Scientist: The target is a cupin type-2 domain-containing protein from Desulfobacteraceae bacterium 4484_190.2.

Target sequence: MSGFKVIKKKEARIFFEGKEMCREYVTTDKITFGTSRLFPGEEGAVDPGHSEAHEVFFVVRGKAVMTNENGLFVELEEGDALLVAENVPHKIINISSEITVLSWSCAPKP

Starting minibinder: MKMTLAEQVKEYIKRALAYKEKSSLAPKFKKAAKKLLSSLKEIEKKGGDSLTEEARKYFDELEDLVDKILR

This is the structural model for those sequences.
């Protein structure tokens, strides 16, 4: 196997977290990677967080709010990244009039 | 008990259809949605947790159309 592995969009596993439509591209012991999409004004389910992993989000398109439902609330614009520490609950809300797209990655796999 | 994947996809189609009426892409949108709904019957029967290759094709087509409408 070469050192490069291409995962095509059609190969990614589709699943839903609330109204968040997700594509999971990579799941190894060391890292996960995928994308999420939300229609305008919609929100995903609450993710309780991961006890032994950090999670990074990157806003590919649109604008979102990330909230921990415990007073922490940040806005994210296209091109922004967010680091989520272990055990931090979080939920994504699309606050734009367009589809918001994010990538996400946990390291290691939770 | 949470929704099955097929039920979640049907809800996705319903939410996506709310946007079709505002675009010249409505005929292609309705066609993709109809094909996707038809392709979900196998998953419904088997209770699967992943889309078939055929269902994935139509899901991706519908999503691409939604992207064009909402961008």

All the structures and binding outcomes we discuss are computed, and none is measured.

The first step is Y12→W in the binder's helix 1, where tyrosine rests against the target's F16 and F39. Does it give better predicted affinity than the starting design?

Colleague: Yes, better, and this becomes our reference. Tryptophan touches the same phenylalanines, and its larger ring probably covers that hydrophobic surface more fully.

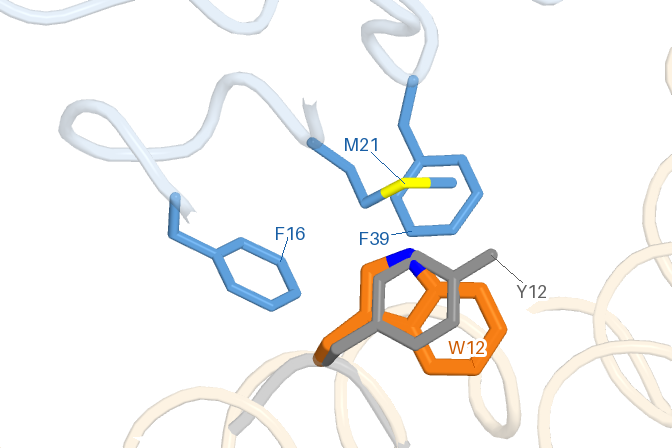
Y12→W near the target's F16, M21 and F39, with the old side chain gray, the new one orange and target residues blue. In every panel, a dashed line is a polar contact in that particular model; a bond that most other predictions lack is treated as absent in the text.

Scientist: Next come V9→L, V66→A and D67→P. V9 grazes the target's F16, while in helix 3, V66 leans on its F39 and D67 forms salt bridges with its R37 and R61. Is this a predicted improvement?

Colleague: No, a large step backward. Leucine settles against F16, but alanine hardly reaches F39, and proline trades the salt bridges for contact with the target's I99. Proline also tends to disrupt helices, making it a plausible culprit, though it isn't tested alone.

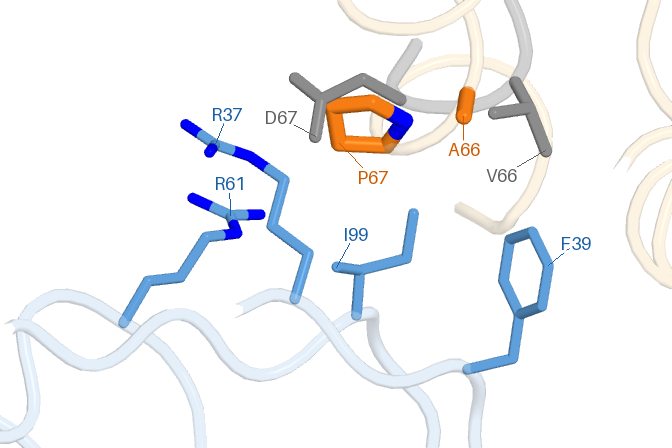
D67→P and V66→A with the target's R37, F39, R61 and I99.

Scientist: Take L5→F with D60→E. L5 contacts the target's F16, and D60 pairs with its R23. Is modelled binding worse?

Colleague: No, it is better, and both mutations enter the reference. The new residues keep those partners, and the binder's W12 now also reaches the target's M21. An aromatic ring may fit F16 better, or the longer acid may meet R23 more comfortably; we can't separate the two.

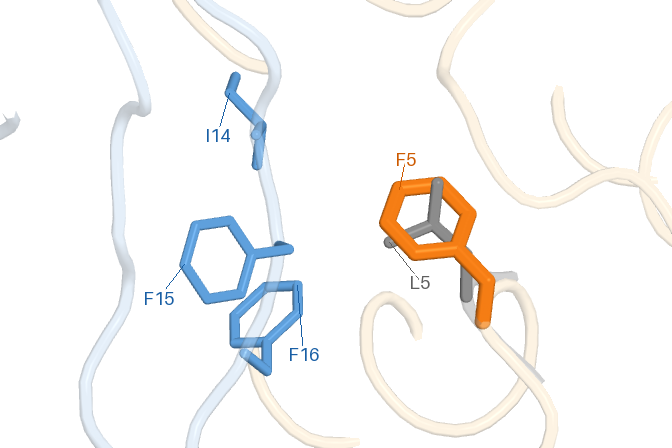
L5→F beside the target's I14, F15 and F16.

Scientist: Are R56→A and L70→M worth pursuing together? R56 hydrogen-bonds to the target's backbone at K9, K10 and A12 and lies against its I14. L70 touches its P40 and I99.

Colleague: No, predicted binding is far worse. Methionine keeps leucine's contacts and adds the target's F39 and E98, but alanine cannot make arginine's hydrogen bonds, and the binder's E60 loses its salt bridge. Removing the arginine looks the likelier cause.

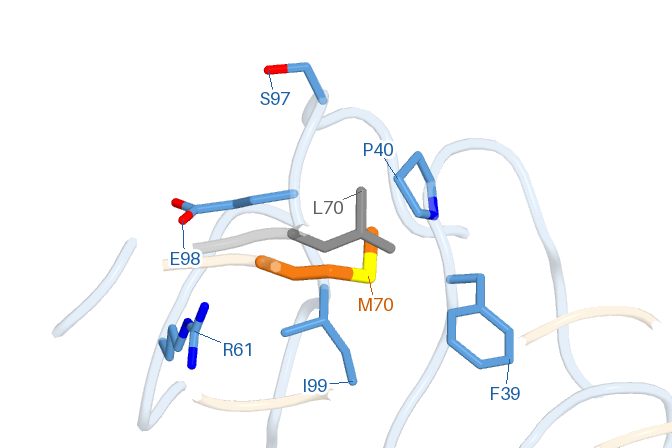
L70→M among the target's F39, P40, R61, S97, E98 and I99.

Scientist: Now L51→E, V66→I and L70→A. L51, in a loop, brushes the target's I14, V66 sits on its F39, and L70 on its P40 and I99. Does predicted affinity rise?

Colleague: No, it falls sharply. Glutamate hydrogen-bonds to I14's backbone and isoleucine adds I99, but alanine gives up leucine's packing. The binder's R56 also loses some backbone bonds, and either loss could outweigh the gains.

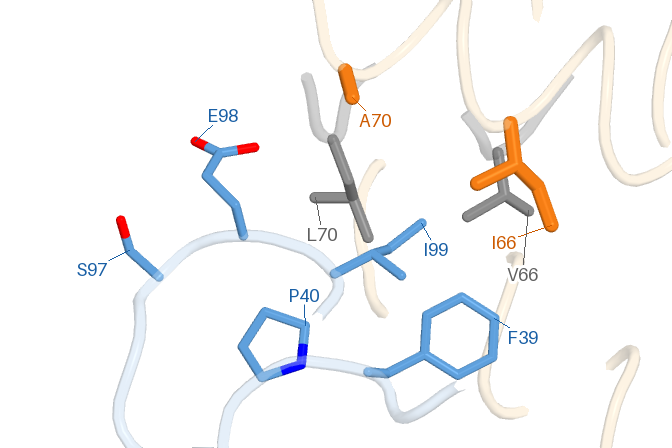
L70→A and V66→I with the target's F39, P40, S97, E98 and I99.

Scientist: What about Y19→F, E60→A and L70→R? Y19 lies on the target's F39 and P40, E60 pairs with its R23, and L70 covers its P40 and I99. Do the predictions show an improvement?

Colleague: No, a setback. Phenylalanine preserves the ring contacts, but alanine drops the salt bridge. Arginine leaves the hydrophobic patch to pair with the target's E78, which puts it close to the target's positive R61. That may be a poor trade.

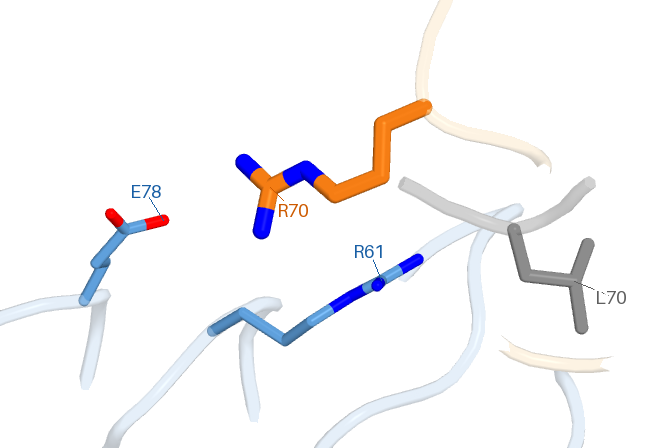
L70→R near the target's R61 and E78, with the old binder laid onto the new pose.

Scientist: Consider A16→R, R56→K and E60→M. A16 touches the target's F39, R56 holds its backbone at K9, K10 and A12, and E60 pairs with its R23. Is binding predicted to be worse?

Colleague: Yes, much worse. The new arginine gains a salt bridge to the target's E42, but the binder's W12 and R15 lose contact with F39, perhaps through crowding. Lysine keeps only part of R56's hydrogen bonding, and methionine has no charge to offer R23.

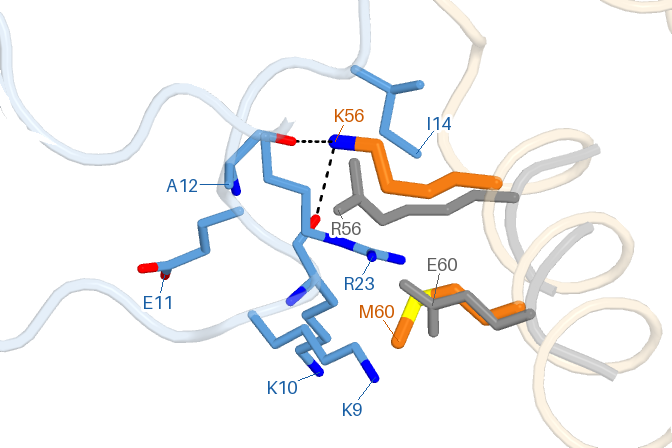
R56→K and E60→M with the target's K9, K10, E11, A12, I14 and R23.

Scientist: Then V9→W, R15→F and F59→R. V9 contacts the target's F16. R15 bonds to its K19 backbone and pairs with its E42, and F59 nestles against its I14, F16 and M21. Is that worth pursuing?

Colleague: No, the predicted result is far worse, and the binder's placement is too uncertain to describe contacts. Putting charge into a hydrophobic patch, removing a polar anchor and adding bulk could each contribute.

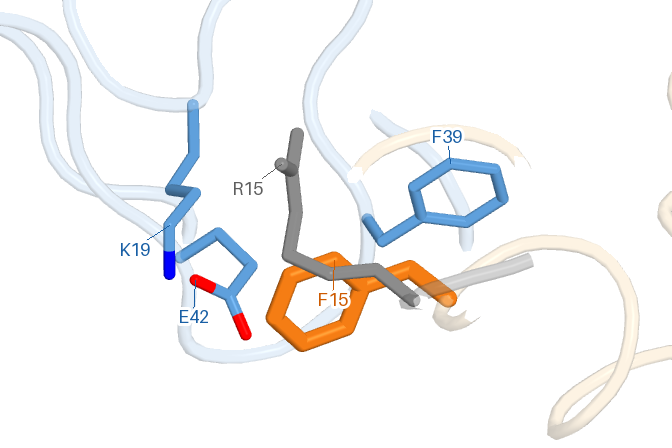
R15→F with the target's K19, F39 and E42.

Scientist: Do F5→M and R71→L give better computed affinity? F5 rests on the target's F16, and the terminal R71 only skims its R61 and E98.

Colleague: No, poorer. Methionine still touches F16, and leucine lies against R61. The contacts don't explain the decline, though a flexible chain may suit F16 less well than a ring.

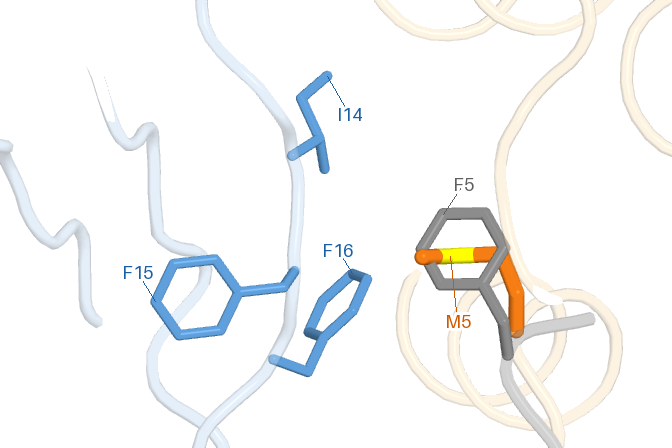
F5→M beside the target's I14, F15 and F16.

Scientist: A6→I changes a helix 1 residue with no consistent target contact. Is it a predicted improvement?

Colleague: No, it is roughly equal, so the reference keeps alanine. Isoleucine makes no lasting contact either, which probably explains the indifference.

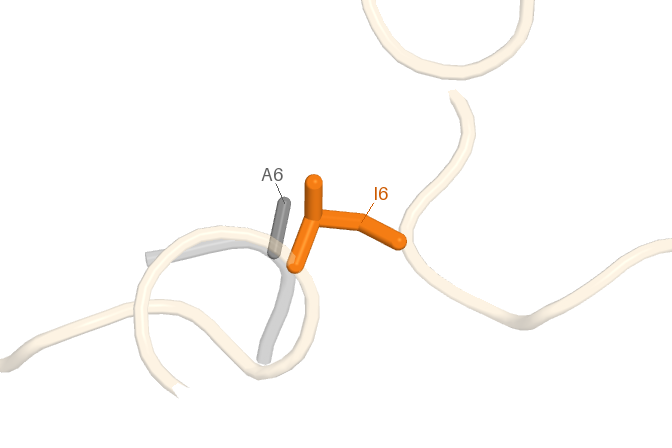
A6→I, with no target residue close enough to be drawn.

Scientist: Next are Y19→S and L51→H. Y19 covers the target's F39 and P40, while L51 just reaches its I14. Is modelled binding worse?

Colleague: Yes, by a wide margin. Histidine lies against the target's R13 and hydrogen-bonds to I14's backbone, but serine falls out of contact. The binder also loses L70's contact with P40 and E60's salt bridge. Uncovering F39 and P40 is a plausible cost.

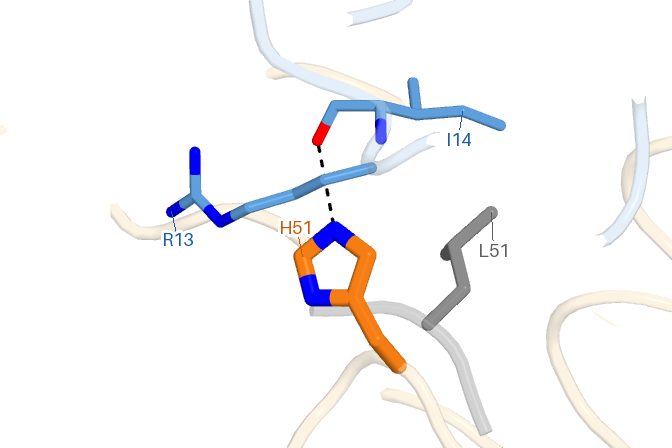
L51→H with the target's R13 and I14.

Scientist: Is A6→I worth pursuing alongside W12→F and E63→D? A6 is clear of the target, W12 spans its F16, M21 and F39, and E63 bridges its R23 and R37.

Colleague: No, predicted binding is worse. Isoleucine stays out of contact, phenylalanine keeps the same partners, and aspartate retains the salt bridges but stops packing against R37. Since A6→I alone changes little, the smaller ring or shorter acid is probably responsible.

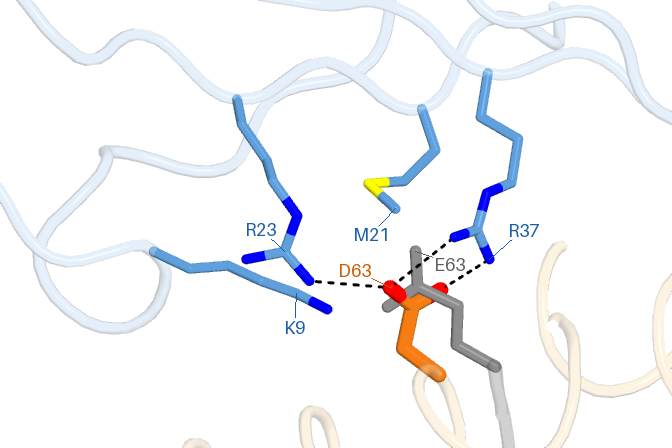
E63→D with the target's K9, M21, R23 and R37.

Scientist: Suppose we combine F5→M with Y19→K. F5 meets the target's F16, and Y19 its F39 and P40. Is predicted affinity better?

Colleague: No, poorer. Methionine stays on F16. Lysine hydrogen-bonds to P40's backbone and pairs with the target's E42, but no longer packs on F39 or P40. The polar gains apparently don't make up for replacing the two rings.

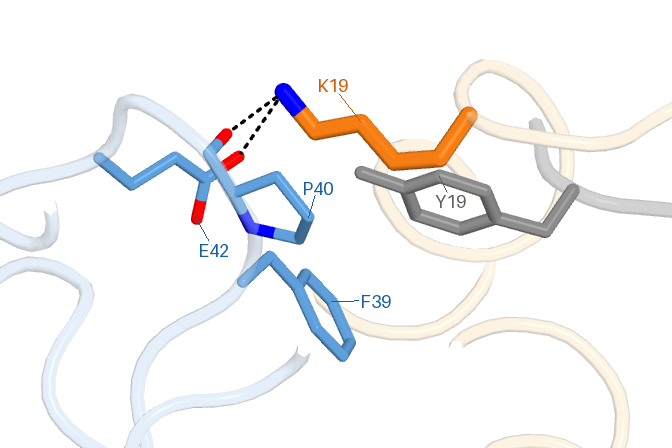
Y19→K near the target's F39, P40 and E42.

Scientist: Now Q8→V, R15→E and L51→M. Q8 touches the target's F16, R15 engages its K19 backbone and E42, and L51 grazes its I14. Is this expected to improve on the reference?

Colleague: No, it is a step back. Valine keeps F16, and methionine packs against I14. Glutamate pairs with K19, but it loses the backbone bond and sits near the negative E42, so the charge reversal may cost more than it earns.

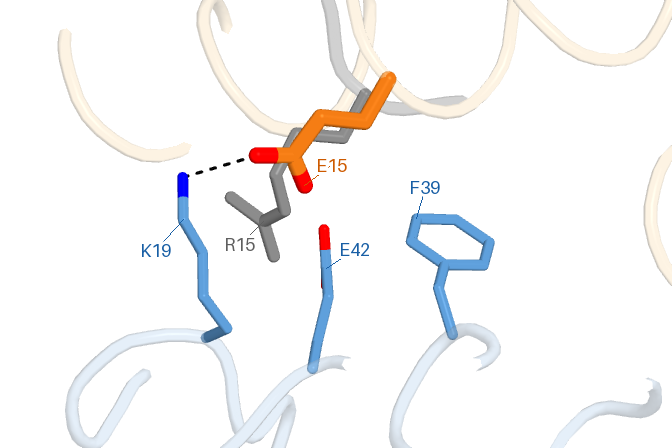
R15→E with the target's K19, F39 and E42.

Scientist: E63→R replaces the acid that pairs with the target's R23 and R37. Is predicted binding worse?

Colleague: Yes, it is worse. Arginine packs against the target's M21 and R37, but the salt bridges give way to neighboring positive charges. As the only mutation here, it gives direct support for an acid at this position.

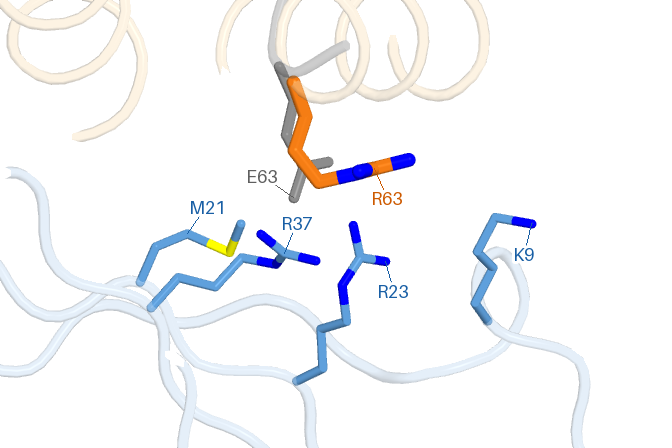
E63→R with the target's K9, M21, R23 and R37.

Scientist: M1→S and S50→V are in loops, and K20→A is in helix 1. None of the old residues touches the target consistently. Are these worth pursuing?

Colleague: Yes, predicted binding is better, and all three join the reference. The new residues also lack steady contacts. Elsewhere, the binder's L70 gains the target's F39, and its E63 shifts its packing from R37 to M21. An indirect effect on shape is possible, but the contacts give no clear explanation.

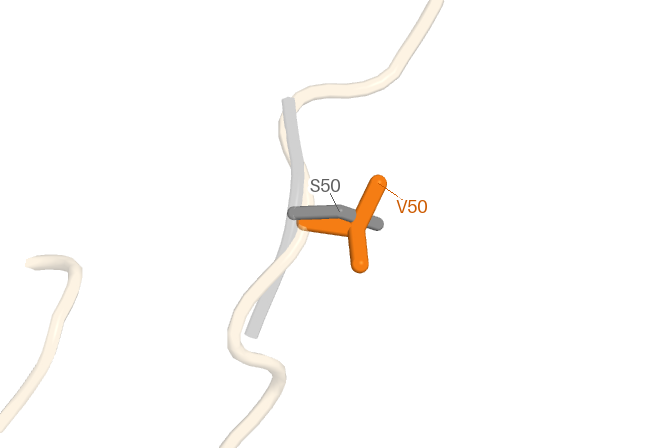
S50→V, with no target residue near enough to be drawn.

Scientist: Do Y19→M, F59→H and D64→E raise computed affinity? Y19 sits on the target's F39 and P40, F59 on its I14, F16 and M21, and D64 just brushes its K9.

Colleague: No, they lower it. Methionine loses P40, histidine loses F16, and glutamate finds no regular partner. The binder's R56 also loses part of its hold. Thinner hydrophobic coverage is a likely contributor.

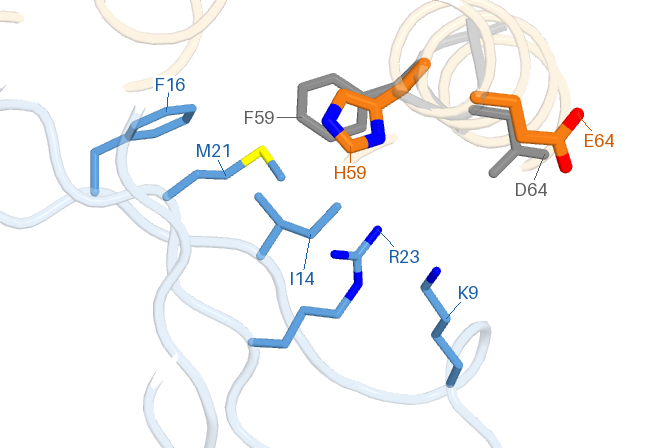
F59→H and D64→E with the target's K9, I14, F16, M21 and R23.

Scientist: Take W12→M with F59→I. W12 contacts the target's F16, M21 and F39, and F59 its I14, F16 and M21. Is that a predicted improvement?

Colleague: No, a step backward. Methionine no longer reaches F39, and isoleucine misses F16. The binder also loses R15's backbone bond and E60's salt bridge. Both replacements are hydrophobic, which suggests that ring size and shape matter too.

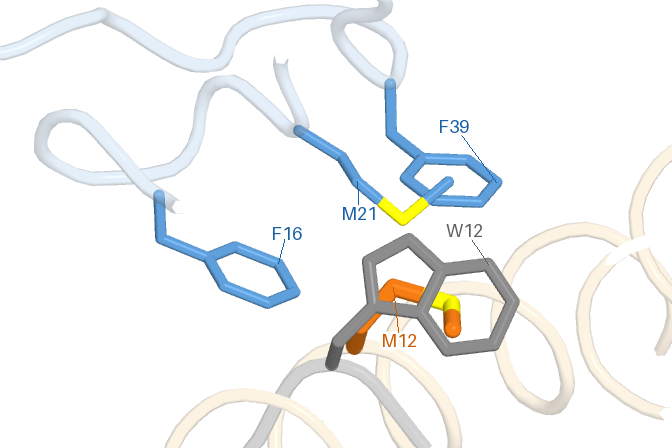
W12→M with the target's F16, M21 and F39.

Scientist: Which design comes out best overall?

Colleague: The one carrying M1→S, L5→F, Y12→W, K20→A, S50→V and D60→E. It is predicted to bind far better than the start, with a confidently modelled interface.

Final sequence: SKMTFAEQVKEWIKRALAYAEKSSLAPKFKKAAKKLLSSLKEIEKKGGDVLTEEARKYFEELEDLVDKILR

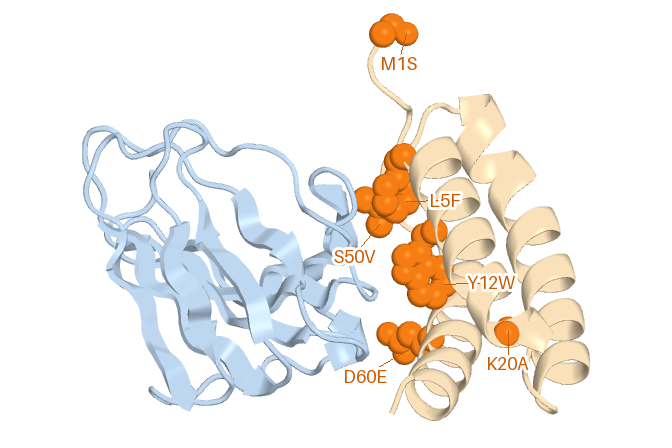
The final complex, with the target pale blue, the binder pale orange and side chains that differ from the start shown as orange spheres.

Scientist: So what does this target want from a binder?

Colleague: The predictions favor aromatic coverage of the target's I14, F16, M21, F39 and P40, supplied by the binder's F5, W12, Y19 and F59. Tryptophan at position 12 has the clearest support, because it improves the prediction on its own. The binder's V66 and L70 extend the nonpolar surface over the target's F39, P40 and I99.

Around that patch, they favor acids at binder positions 60, 63 and 67, facing the target's R23, R37 and R61. They also favor arginine at 15, for the target's E42 and K19 backbone, and at 56, for its backbone at K9, K10 and A12.

They argue against positive charge at binder position 63. More tentatively, since those mutations come in groups, they discourage replacing the aromatic rings with smaller or charged side chains, swapping out either anchoring arginine, trimming L70, putting proline in helix 3, or giving up hydrophobic packing to gain a salt bridge.